# Swaps in a nanobody against a Rhodobacterales copper-binding protein

Target, a copper-binding protein from Rhodobacterales: MTISTRRQFLQLATGLLAAPALIRSAHAAGHVRLPVTIQNFAFAPADVELGAGDFVVFTNADGAPHTATANDGFFDSGRLNQGDSFEVRMTDAGEFTYFCQFHPNMTGVIRVT

Starting nanobody, numbered sequentially along the chain: QVQLQESGGGLVQPGGSLRLSCSASGSISSLDTMGWYRQALGKQRELVANIESGGDARYIDSVKGRFTISRDNAKNMVYLQMNSLKPEDTAVYFCNAQEYSGSTRINPPRYWGQGTQVTVSS

The two are predicted to dock like this:
């Protein structure tokens, strides 16, 4: 919500003012790589927004194994042991729900504009 | 370039069985995870089961105990044995394969078959 990509509210002034989101980083030369940490049987952050062509990087910080598996098949990390990571480039606009196959109530969503 | 082709779909009565097969051809030496997804009429496509090249298989809860995924790496085949079929299993079933990415941070290419219809008549 608060980092180099962005969002919807920050009512603080824009520009150099701290606000949303946005601090949205420009897409001039490269794409954002947004980290999602898997810890305490949760994806953090669980709900993320980014632009087409940006990346999400999952890293498992739990001792238990996890996956990041999209319901519709857009991506599947496979088994991530502690310290493993998986990067996915989000090439298509849309909403991508995903879950852990070992712990199906662990869920998240990636919204791509 | 990888081509996937499914077979084994059909019409079956509730409680019956079917075995789906998927053959992979083309540049297949880098394939890792293979699996089955299904899409019922008017529904979003959903995962059914997948299996890594090392043999780890995983299933969604609604098919556990009824479906078994297996693969034959020498023949580049993946199979889905479907037992105790229910009307809610009616869908088009798609084979999916994902290339091994190694330790790179970029998701690997993925491939889809054309789908095979499974119909469980009530």

All structures and binding effects described here are computed predictions rather than experimental measurements.

## Round 1

Q: What does R105G/I106S/R110A, in the binder's CDR3 loop, do to the starting design?

A: It is predicted to weaken binding greatly, so the starting design remains the incumbent, the best so far. In that design, R105 rests against target E87, I106 grazes the same residue, and R110 lies on target F74 and hydrogen-bonds to its backbone. Smaller side chains plausibly give up this support, but the variant cannot be placed reliably, and no swap can be singled out.

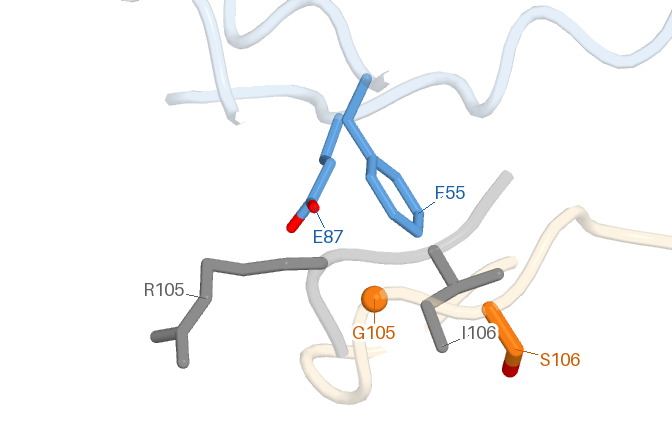
R105G/I106S near target F55 and E87, with the variant laid onto the earlier pose, old side chains in gray, new ones in orange and target residues in blue. These views use one predicted model apiece and draw its polar contacts as dashes; the discussion ignores those that don't recur across predictions.

## Round 2

Q: How does E52V in CDR2 fare together with I106T/R110N in CDR3?

A: Predicted affinity is much lower, and the incumbent stays. Valine cannot make the side-chain hydrogen bond from binder E52 to the backbone of target R79. Asparagine may be too short to reach target F74 as R110 does, while I106 has little contact to lose. These are inferences, since no dependable binding mode emerges.

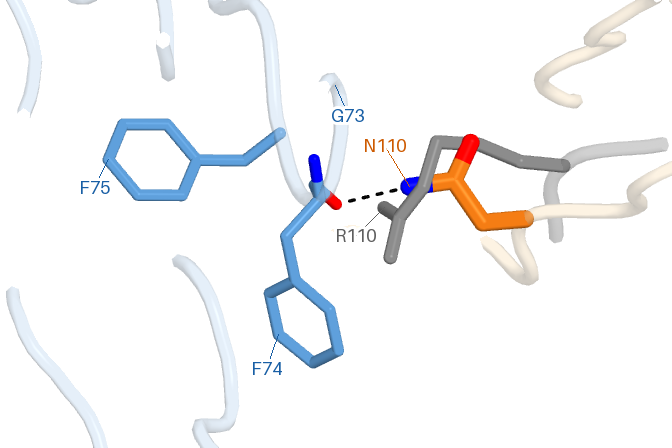
R110N beside target G73, F74 and F75.

## Round 3

Q: What happens with N107W alone, in CDR3?

A: Computed binding goes down sharply, and the swap is dropped. Binder N107 sits against target F86 and V88, pairs backbone to backbone with E87, and hydrogen-bonds to the backbone of R89. The variant's position is uncertain, but a bulky tryptophan probably fits poorly where a small polar side chain secures the loop to a target strand.

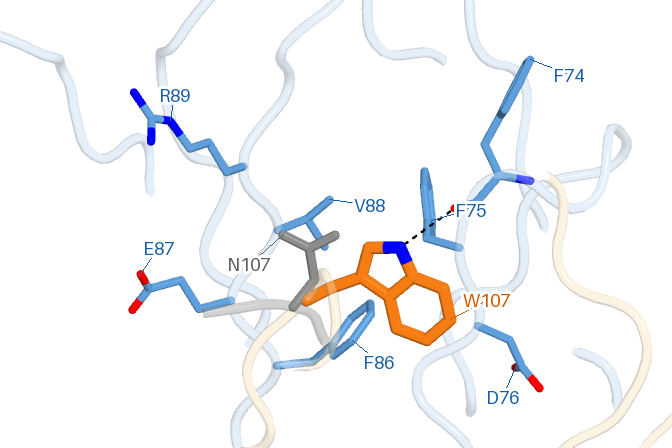
N107W with target F74 to D76 and F86 to R89.

## Round 4

Q: What is the effect of P109K, also in CDR3?

A: It is predicted to be helpful, and the variant becomes the incumbent. Neither proline nor lysine touches the target consistently, so direct contact does not explain the gain. Elsewhere, binder E52 settles against target G78 and R79, and binder Y100 meets target F86. Removing proline's backbone constraint may let the loop seat itself differently.

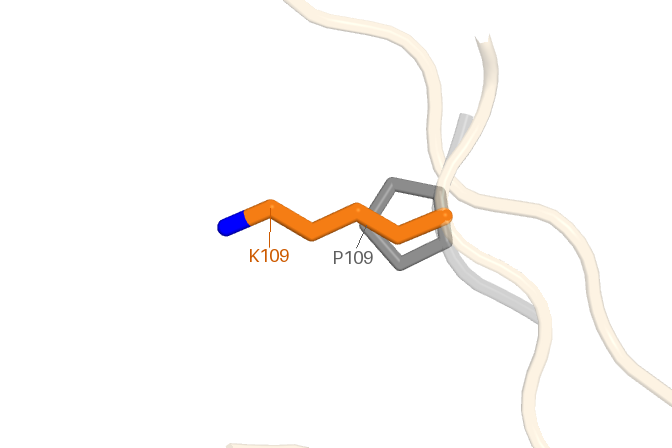
P109K, with no target residue close enough to be drawn.

## Round 5

Q: How does R58F/Y100L, spanning CDR2 and CDR3, compare with the incumbent?

A: The pair is expected to enhance affinity greatly, and both swaps carry forward. Binder R58 hydrogen-bonds to target Q101 and lies against it and F102, whereas F58 lies against Q101 and F99, an aromatic partner for its ring. At binder position 100, tyrosine's contact with target F86 gives way to leucine's with S77.

Binder S103 and R105 now pair with the backbone of target S85, and binder E52 trades its G78 contact and R79 backbone bond for a salt bridge with R79. Binder L47 leaves target Q101. The smaller leucine may let CDR3 align with the target strand, though the credit cannot be divided between the swaps.

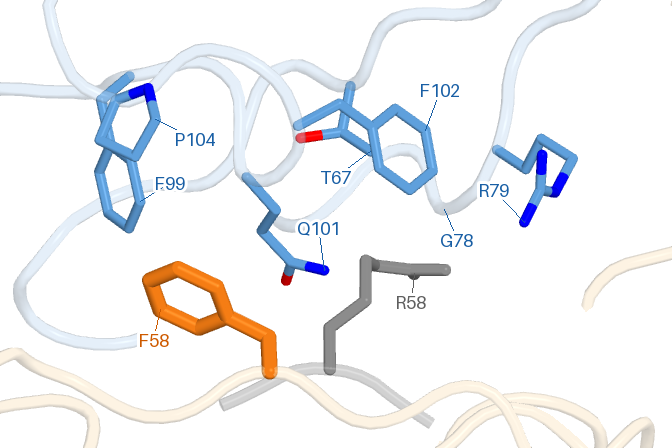
R58F near target R79, F99, Q101 and F102.

## Round 6

Q: What comes of Q98K/T104I/R110M in CDR3?

A: Predicted affinity is higher, and the incumbent takes on all three swaps. Binder Q98 hydrogen-bonds to the backbone of target D76, while K98 lies against that residue and forms a salt bridge with it. M110 gives up arginine's bond to the target G73 backbone but keeps its contact with F75, a suitable neighbor for a nonpolar chain. Binder position 104 only brushes target S85, before and after. The charge pair is a plausible contributor, but it is not tested alone.

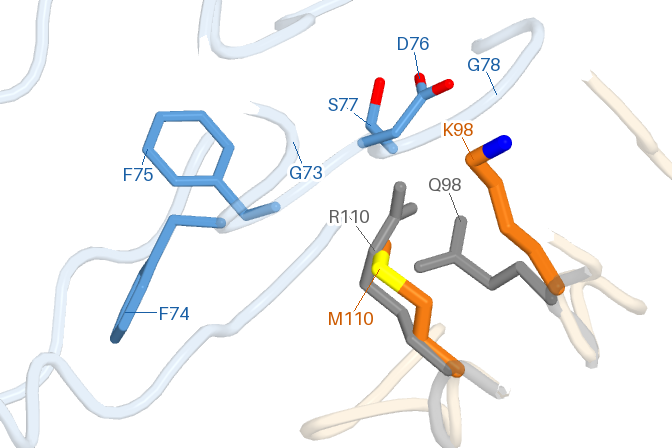
Q98K/R110M along target G73 to G78.

## Round 7

Q: What does L100D do in CDR3?

A: It is predicted to be harmful, so leucine stays. The side chain's contact moves from target S77 to G78. Binder Q44 gains target D72, but binder L47 loses target F99 and binder N50 loses its hydrogen bond to target D76. Aspartate probably fills leucine's place poorly, and its charge may be unwelcome near D76.

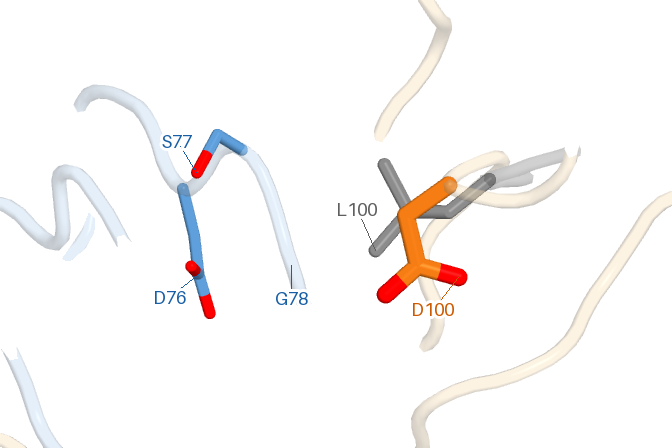
L100D beside target D76, S77 and G78.

## Round 8

Q: How does the incumbent respond to E52M/R105P, in CDR2 and CDR3?

A: Computed binding goes down steeply, and neither swap is kept. Binder M52 touches target F102 but cannot replace glutamate's salt bridge with R79. In the incumbent, binder R105 hydrogen-bonds to the backbones of target S77 and R79, forms a salt bridge with D84, pairs backbone to backbone with S85 and E87, and leans on F86. Proline, lacking both the charge and a backbone NH, merely rests on S85. Either loss could be costly.

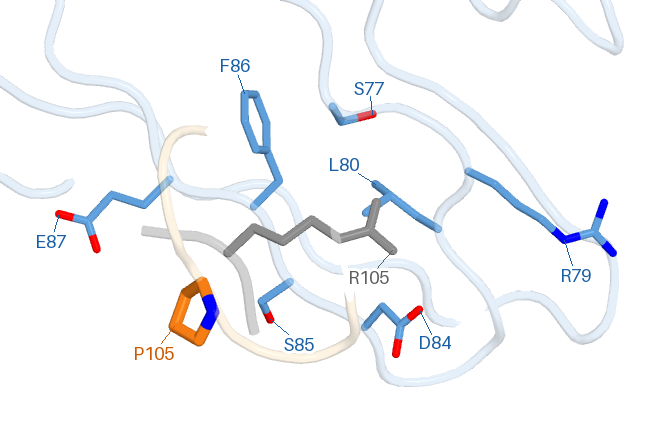
R105P with target S77, R79, L80 and D84 to E87.

## Round 9

Q: What follows from N50E/F58P in CDR2 combined with L100I in CDR3?

A: The combination is predicted to weaken binding severely and is set aside. No trustworthy pose results, so only the old contacts offer clues. Binder N50 hydrogen-bonds to target D76 and Q101, and glutamate would bring like charges together at D76. Proline removes the ring that meets target F99 and Q101, and isoleucine may fit target S77 differently from leucine.

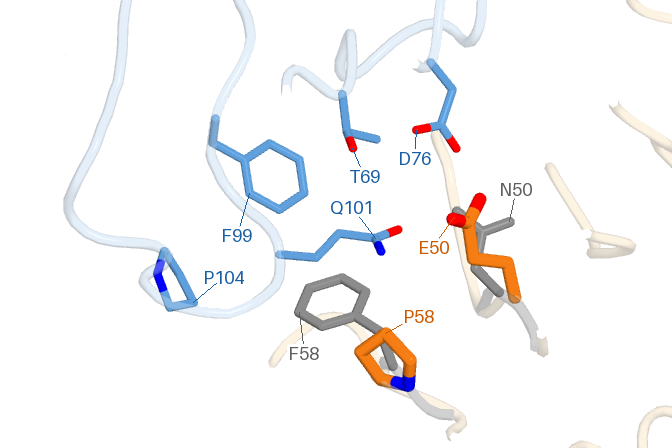
N50E/F58P near target D76, F99 and Q101, with the variant laid onto the earlier pose.

## Round 10

Q: Where does F58T/S103H/N107Q, across CDR2 and CDR3, leave the design?

A: Predicted affinity is far lower, and the incumbent holds. Binder T58 hydrogen-bonds to target Q101 and touches F102, but loses F99. H103 keeps its backbone pairing with target S85 and adds a hydrogen bond to D84. Q107 still pairs with target E87 and reaches target F55 and V88, but drops the bond to the R89 backbone. The new contacts apparently fail to make up for those lost.

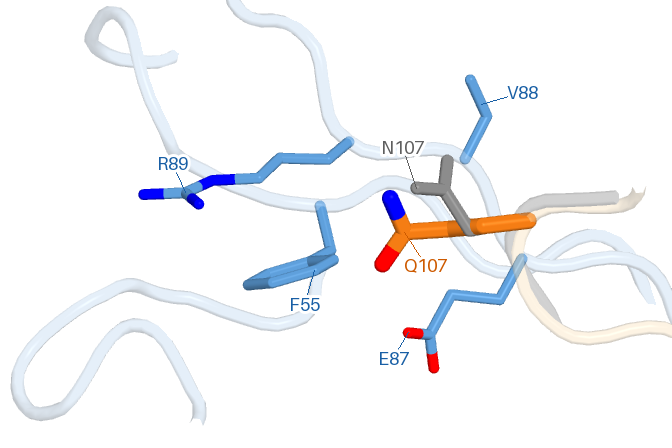
N107Q among target F55, E87, V88 and R89.

## Round 11

Q: What is the result of I104L/I106V/M110T in CDR3?

A: These swaps are expected to reduce affinity substantially, and none is retained. Binder positions 104 and 106 still only skim target S85 and E87, but T110 loses methionine's contact with target F75. Binder K98's salt bridge and N50's hydrogen bond to target D76 also go, as does binder L47's contact with target F99. Threonine's short reach is a reasonable suspect, though it is not isolated.

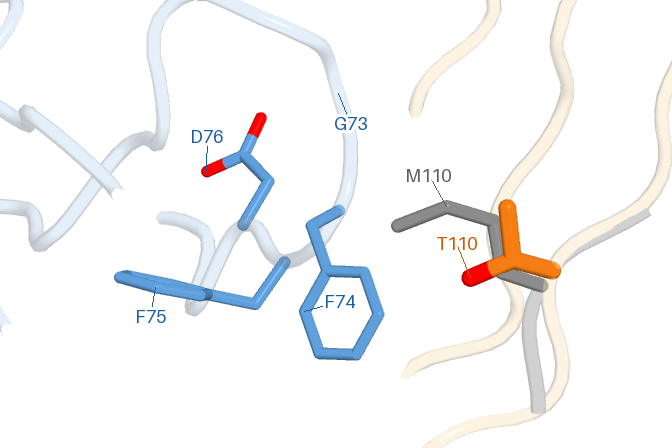
M110T near target G73 to D76.

## Round 12

Q: How does E52D/F58I play out in CDR2?

A: The pair is predicted to be very harmful, leaving the incumbent in place. Aspartate keeps the charge but is shorter, and binder D52 no longer holds target R79 or any steady partner. Binder D56 loses its own salt bridge to R79 as well. I58 touches target Q101 and F102 instead of Q101 and F99. Length and shape appear to matter even when charge and hydrophobicity are preserved.

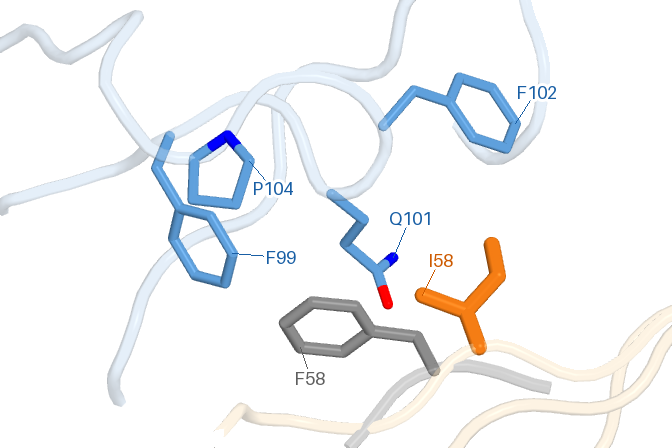
F58I near target F99, Q101, F102 and P104.

## Round 13

Q: What does R105K/N107L in CDR3 bring?

A: Computed binding goes down by a wide margin, and both swaps are discarded. Although still positive, binder K105 keeps none of arginine's contacts, perhaps because it lacks the broad guanidinium group that donates hydrogen bonds in several directions. L107 rests on target F86 but loses the bonds to the E87 and R89 backbones. CDR3 seems to come away from the strand, and either swap could be responsible.

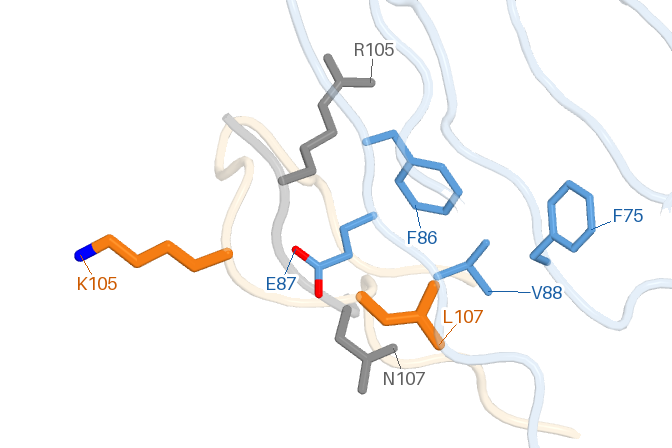
R105K/N107L near target F75, F86, E87 and V88, with the old binder laid onto the new pose.

## Round 14

Q: How does F58Y in CDR2 perform alongside I106R/M110S in CDR3?

A: Predicted affinity is much lower, so the incumbent is unchanged. Binder Y58 preserves the contacts with target F99 and Q101, and R106 gains a salt bridge with target E87. However, S110 loses target F75 and only grazes G73. Binder E52, N50 and L47 also lose their links to target R79, D76 and F99, respectively. An added charge pair does not guarantee a gain when other contacts loosen.

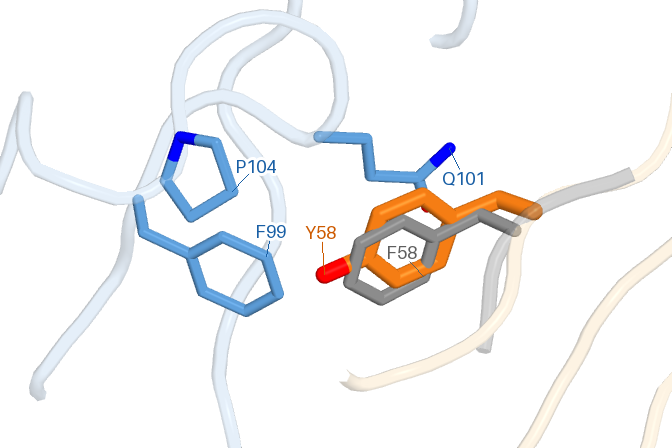
F58Y beside target F99, Q101 and P104.

## Round 15

Q: What does R105Y do on its own in CDR3?

A: It is predicted to weaken binding greatly, and arginine stays. Binder Y105 makes only glancing contact with target S85 and E87, losing the D84 salt bridge and all of arginine's hydrogen bonds. Binder E52, N50 and L47 again lose their links to target R79, D76 and F99. Because this swap comes alone, it is the clearest evidence that R105 anchors the wider interface.

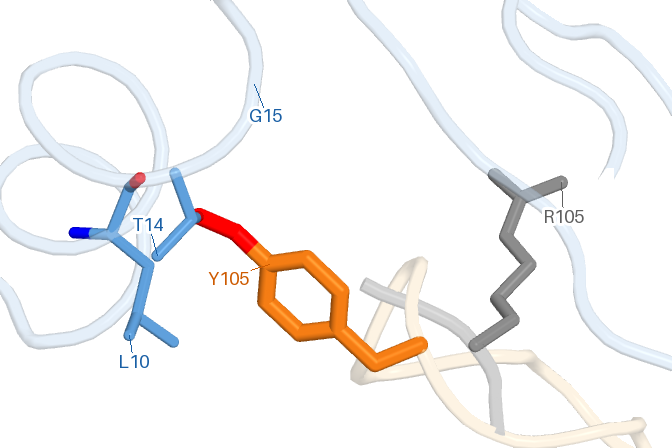
R105Y with target L10, T14 and G15, the old binder laid onto the new pose.

## Round 16

Q: What is the outcome of K98R/L100I in CDR3?

A: The pair is expected to reduce affinity and is not carried forward. Binder R98 lies against target D76 and S77, but bonds to the D76 backbone instead of forming lysine's salt bridge. I100, branched closer to its backbone than leucine, loses target S77. Binder N50's bond to D76 also disappears. This stretch of the target seems sensitive to side-chain geometry.

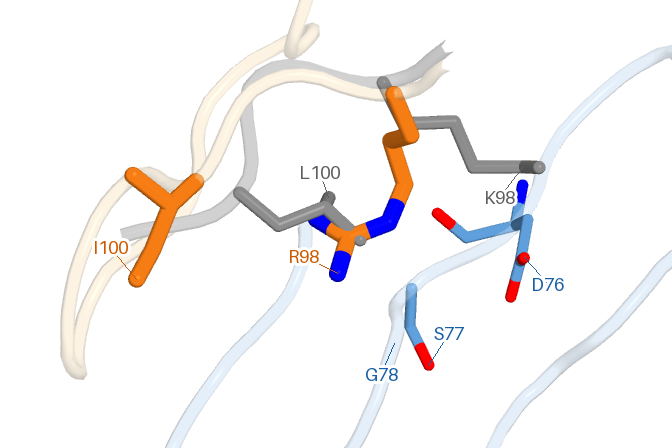
K98R/L100I beside target D76, S77 and G78.

## Round 17

Q: How does F58M/L100K, in CDR2 and CDR3, affect the design?

A: Computed binding goes down heavily, and the incumbent remains. Binder M58 keeps target Q101 but exchanges F99 for F102, while K100 finds no lasting partner in place of S77. Binder N107 picks up target F74 and F75, yet binder E52 and D56 lose their salt bridges to target R79, and binder S103 unpairs from target S85. The flexible replacements may hold the loops less precisely.

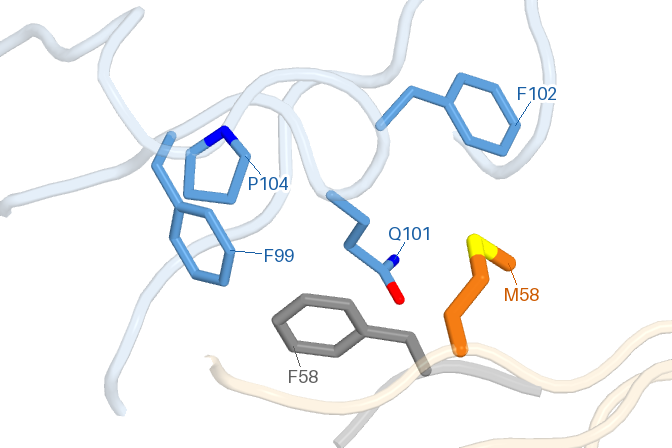
F58M near target F99, Q101, F102 and P104.

## Round 18

Q: What happens when N50M/F58Y in CDR2 joins I104R in CDR3?

A: The set is predicted to be strongly harmful and is left behind. Methionine cannot reproduce binder N50's hydrogen bonds to target D76 and Q101. Tyrosine adds a hydroxyl to the ring facing target F99, and arginine adds charge where I104 scarcely meets target S85. Losing N50 is a plausible cause, but the complex is too uncertain to confirm it.

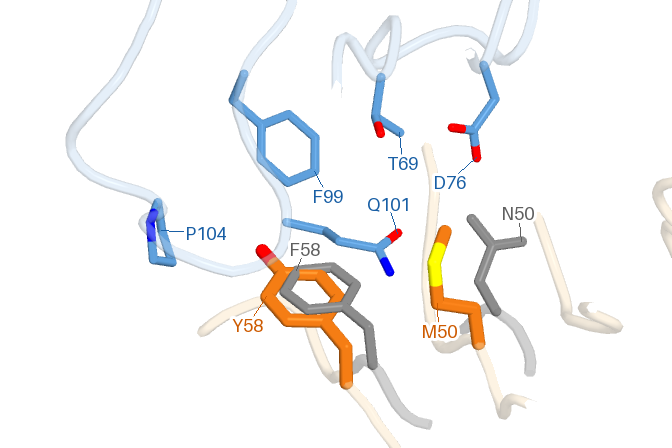
N50M/F58Y near target T69, D76, F99 and Q101.

## Round 19

Q: What does F58N/S103Y, in CDR2 and CDR3, yield?

A: Predicted affinity is far lower, and the incumbent stands. Asparagine removes the aromatic surface that binder F58 presents to target F99 and Q101. Tyrosine adds bulk where binder S103 pairs with the backbone of target S85, possibly crowding the loop. The model settles on no reliable arrangement, so both explanations are tentative.

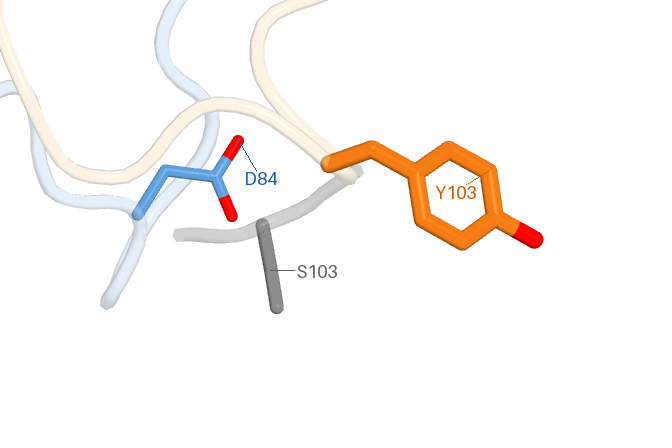
S103Y near target D84, with the variant laid onto the earlier pose.

## What the target wants

The best design overall is the incumbent from round 6, carrying R58F/Q98K/Y100L/T104I/P109K/R110M. Its predicted affinity is far higher than that of the starting design, and its interface is modelled with confidence.

Final nanobody: QVQLQESGGGLVQPGGSLRLSCSASGSISSLDTMGWYRQALGKQRELVANIESGGDAFYIDSVKGRFTISRDNAKNMVYLQMNSLKPEDTAVYFCNAKELSGSIRINPKMYWGQGTQVTVSS

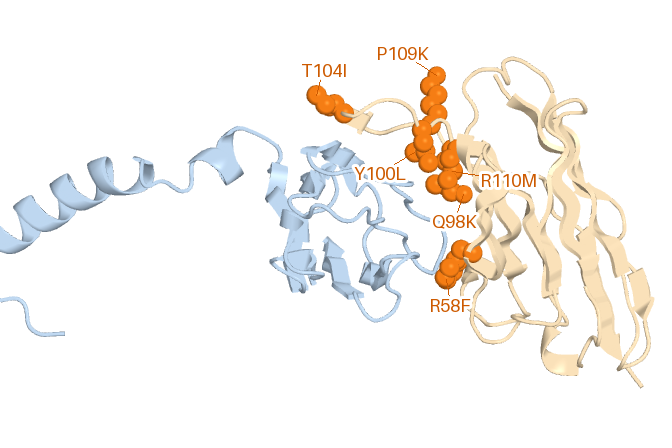
The final complex, with the target in pale blue, the binder in pale orange and the side chains that differ from the start as orange spheres.

In CDR3, the predictions favor a loop that pairs with the target strand at S85 and E87. Binder R105 supplies both charge for target D84 and hydrogen bonds to nearby backbone, with small polar S103 and N107 on either side and P108 against target F86. The neighboring target loop suits binder K98 at D76, L100 at S77 and the long, nonpolar M110 at F75. Lysine is preferred to proline at binder position 109, apparently indirectly.

In CDR2, the predictions favor N50 for hydrogen bonds to target D76 and Q101, acidic E52 and D56 around target R79, and an aromatic F58 against target F99 and Q101. Binder framework residues Y37, R45, L47 and W112 cover target N71 to G73, though none is varied here.

The single swaps argue against tryptophan at binder position 107, tyrosine at 105 and aspartate at 100. Less firmly, since the evidence comes from combined swaps, the predictions favor keeping the side chains at 52 and 110 long, the ring at 58, and the asparagine at 50, even when a replacement offers a new contact.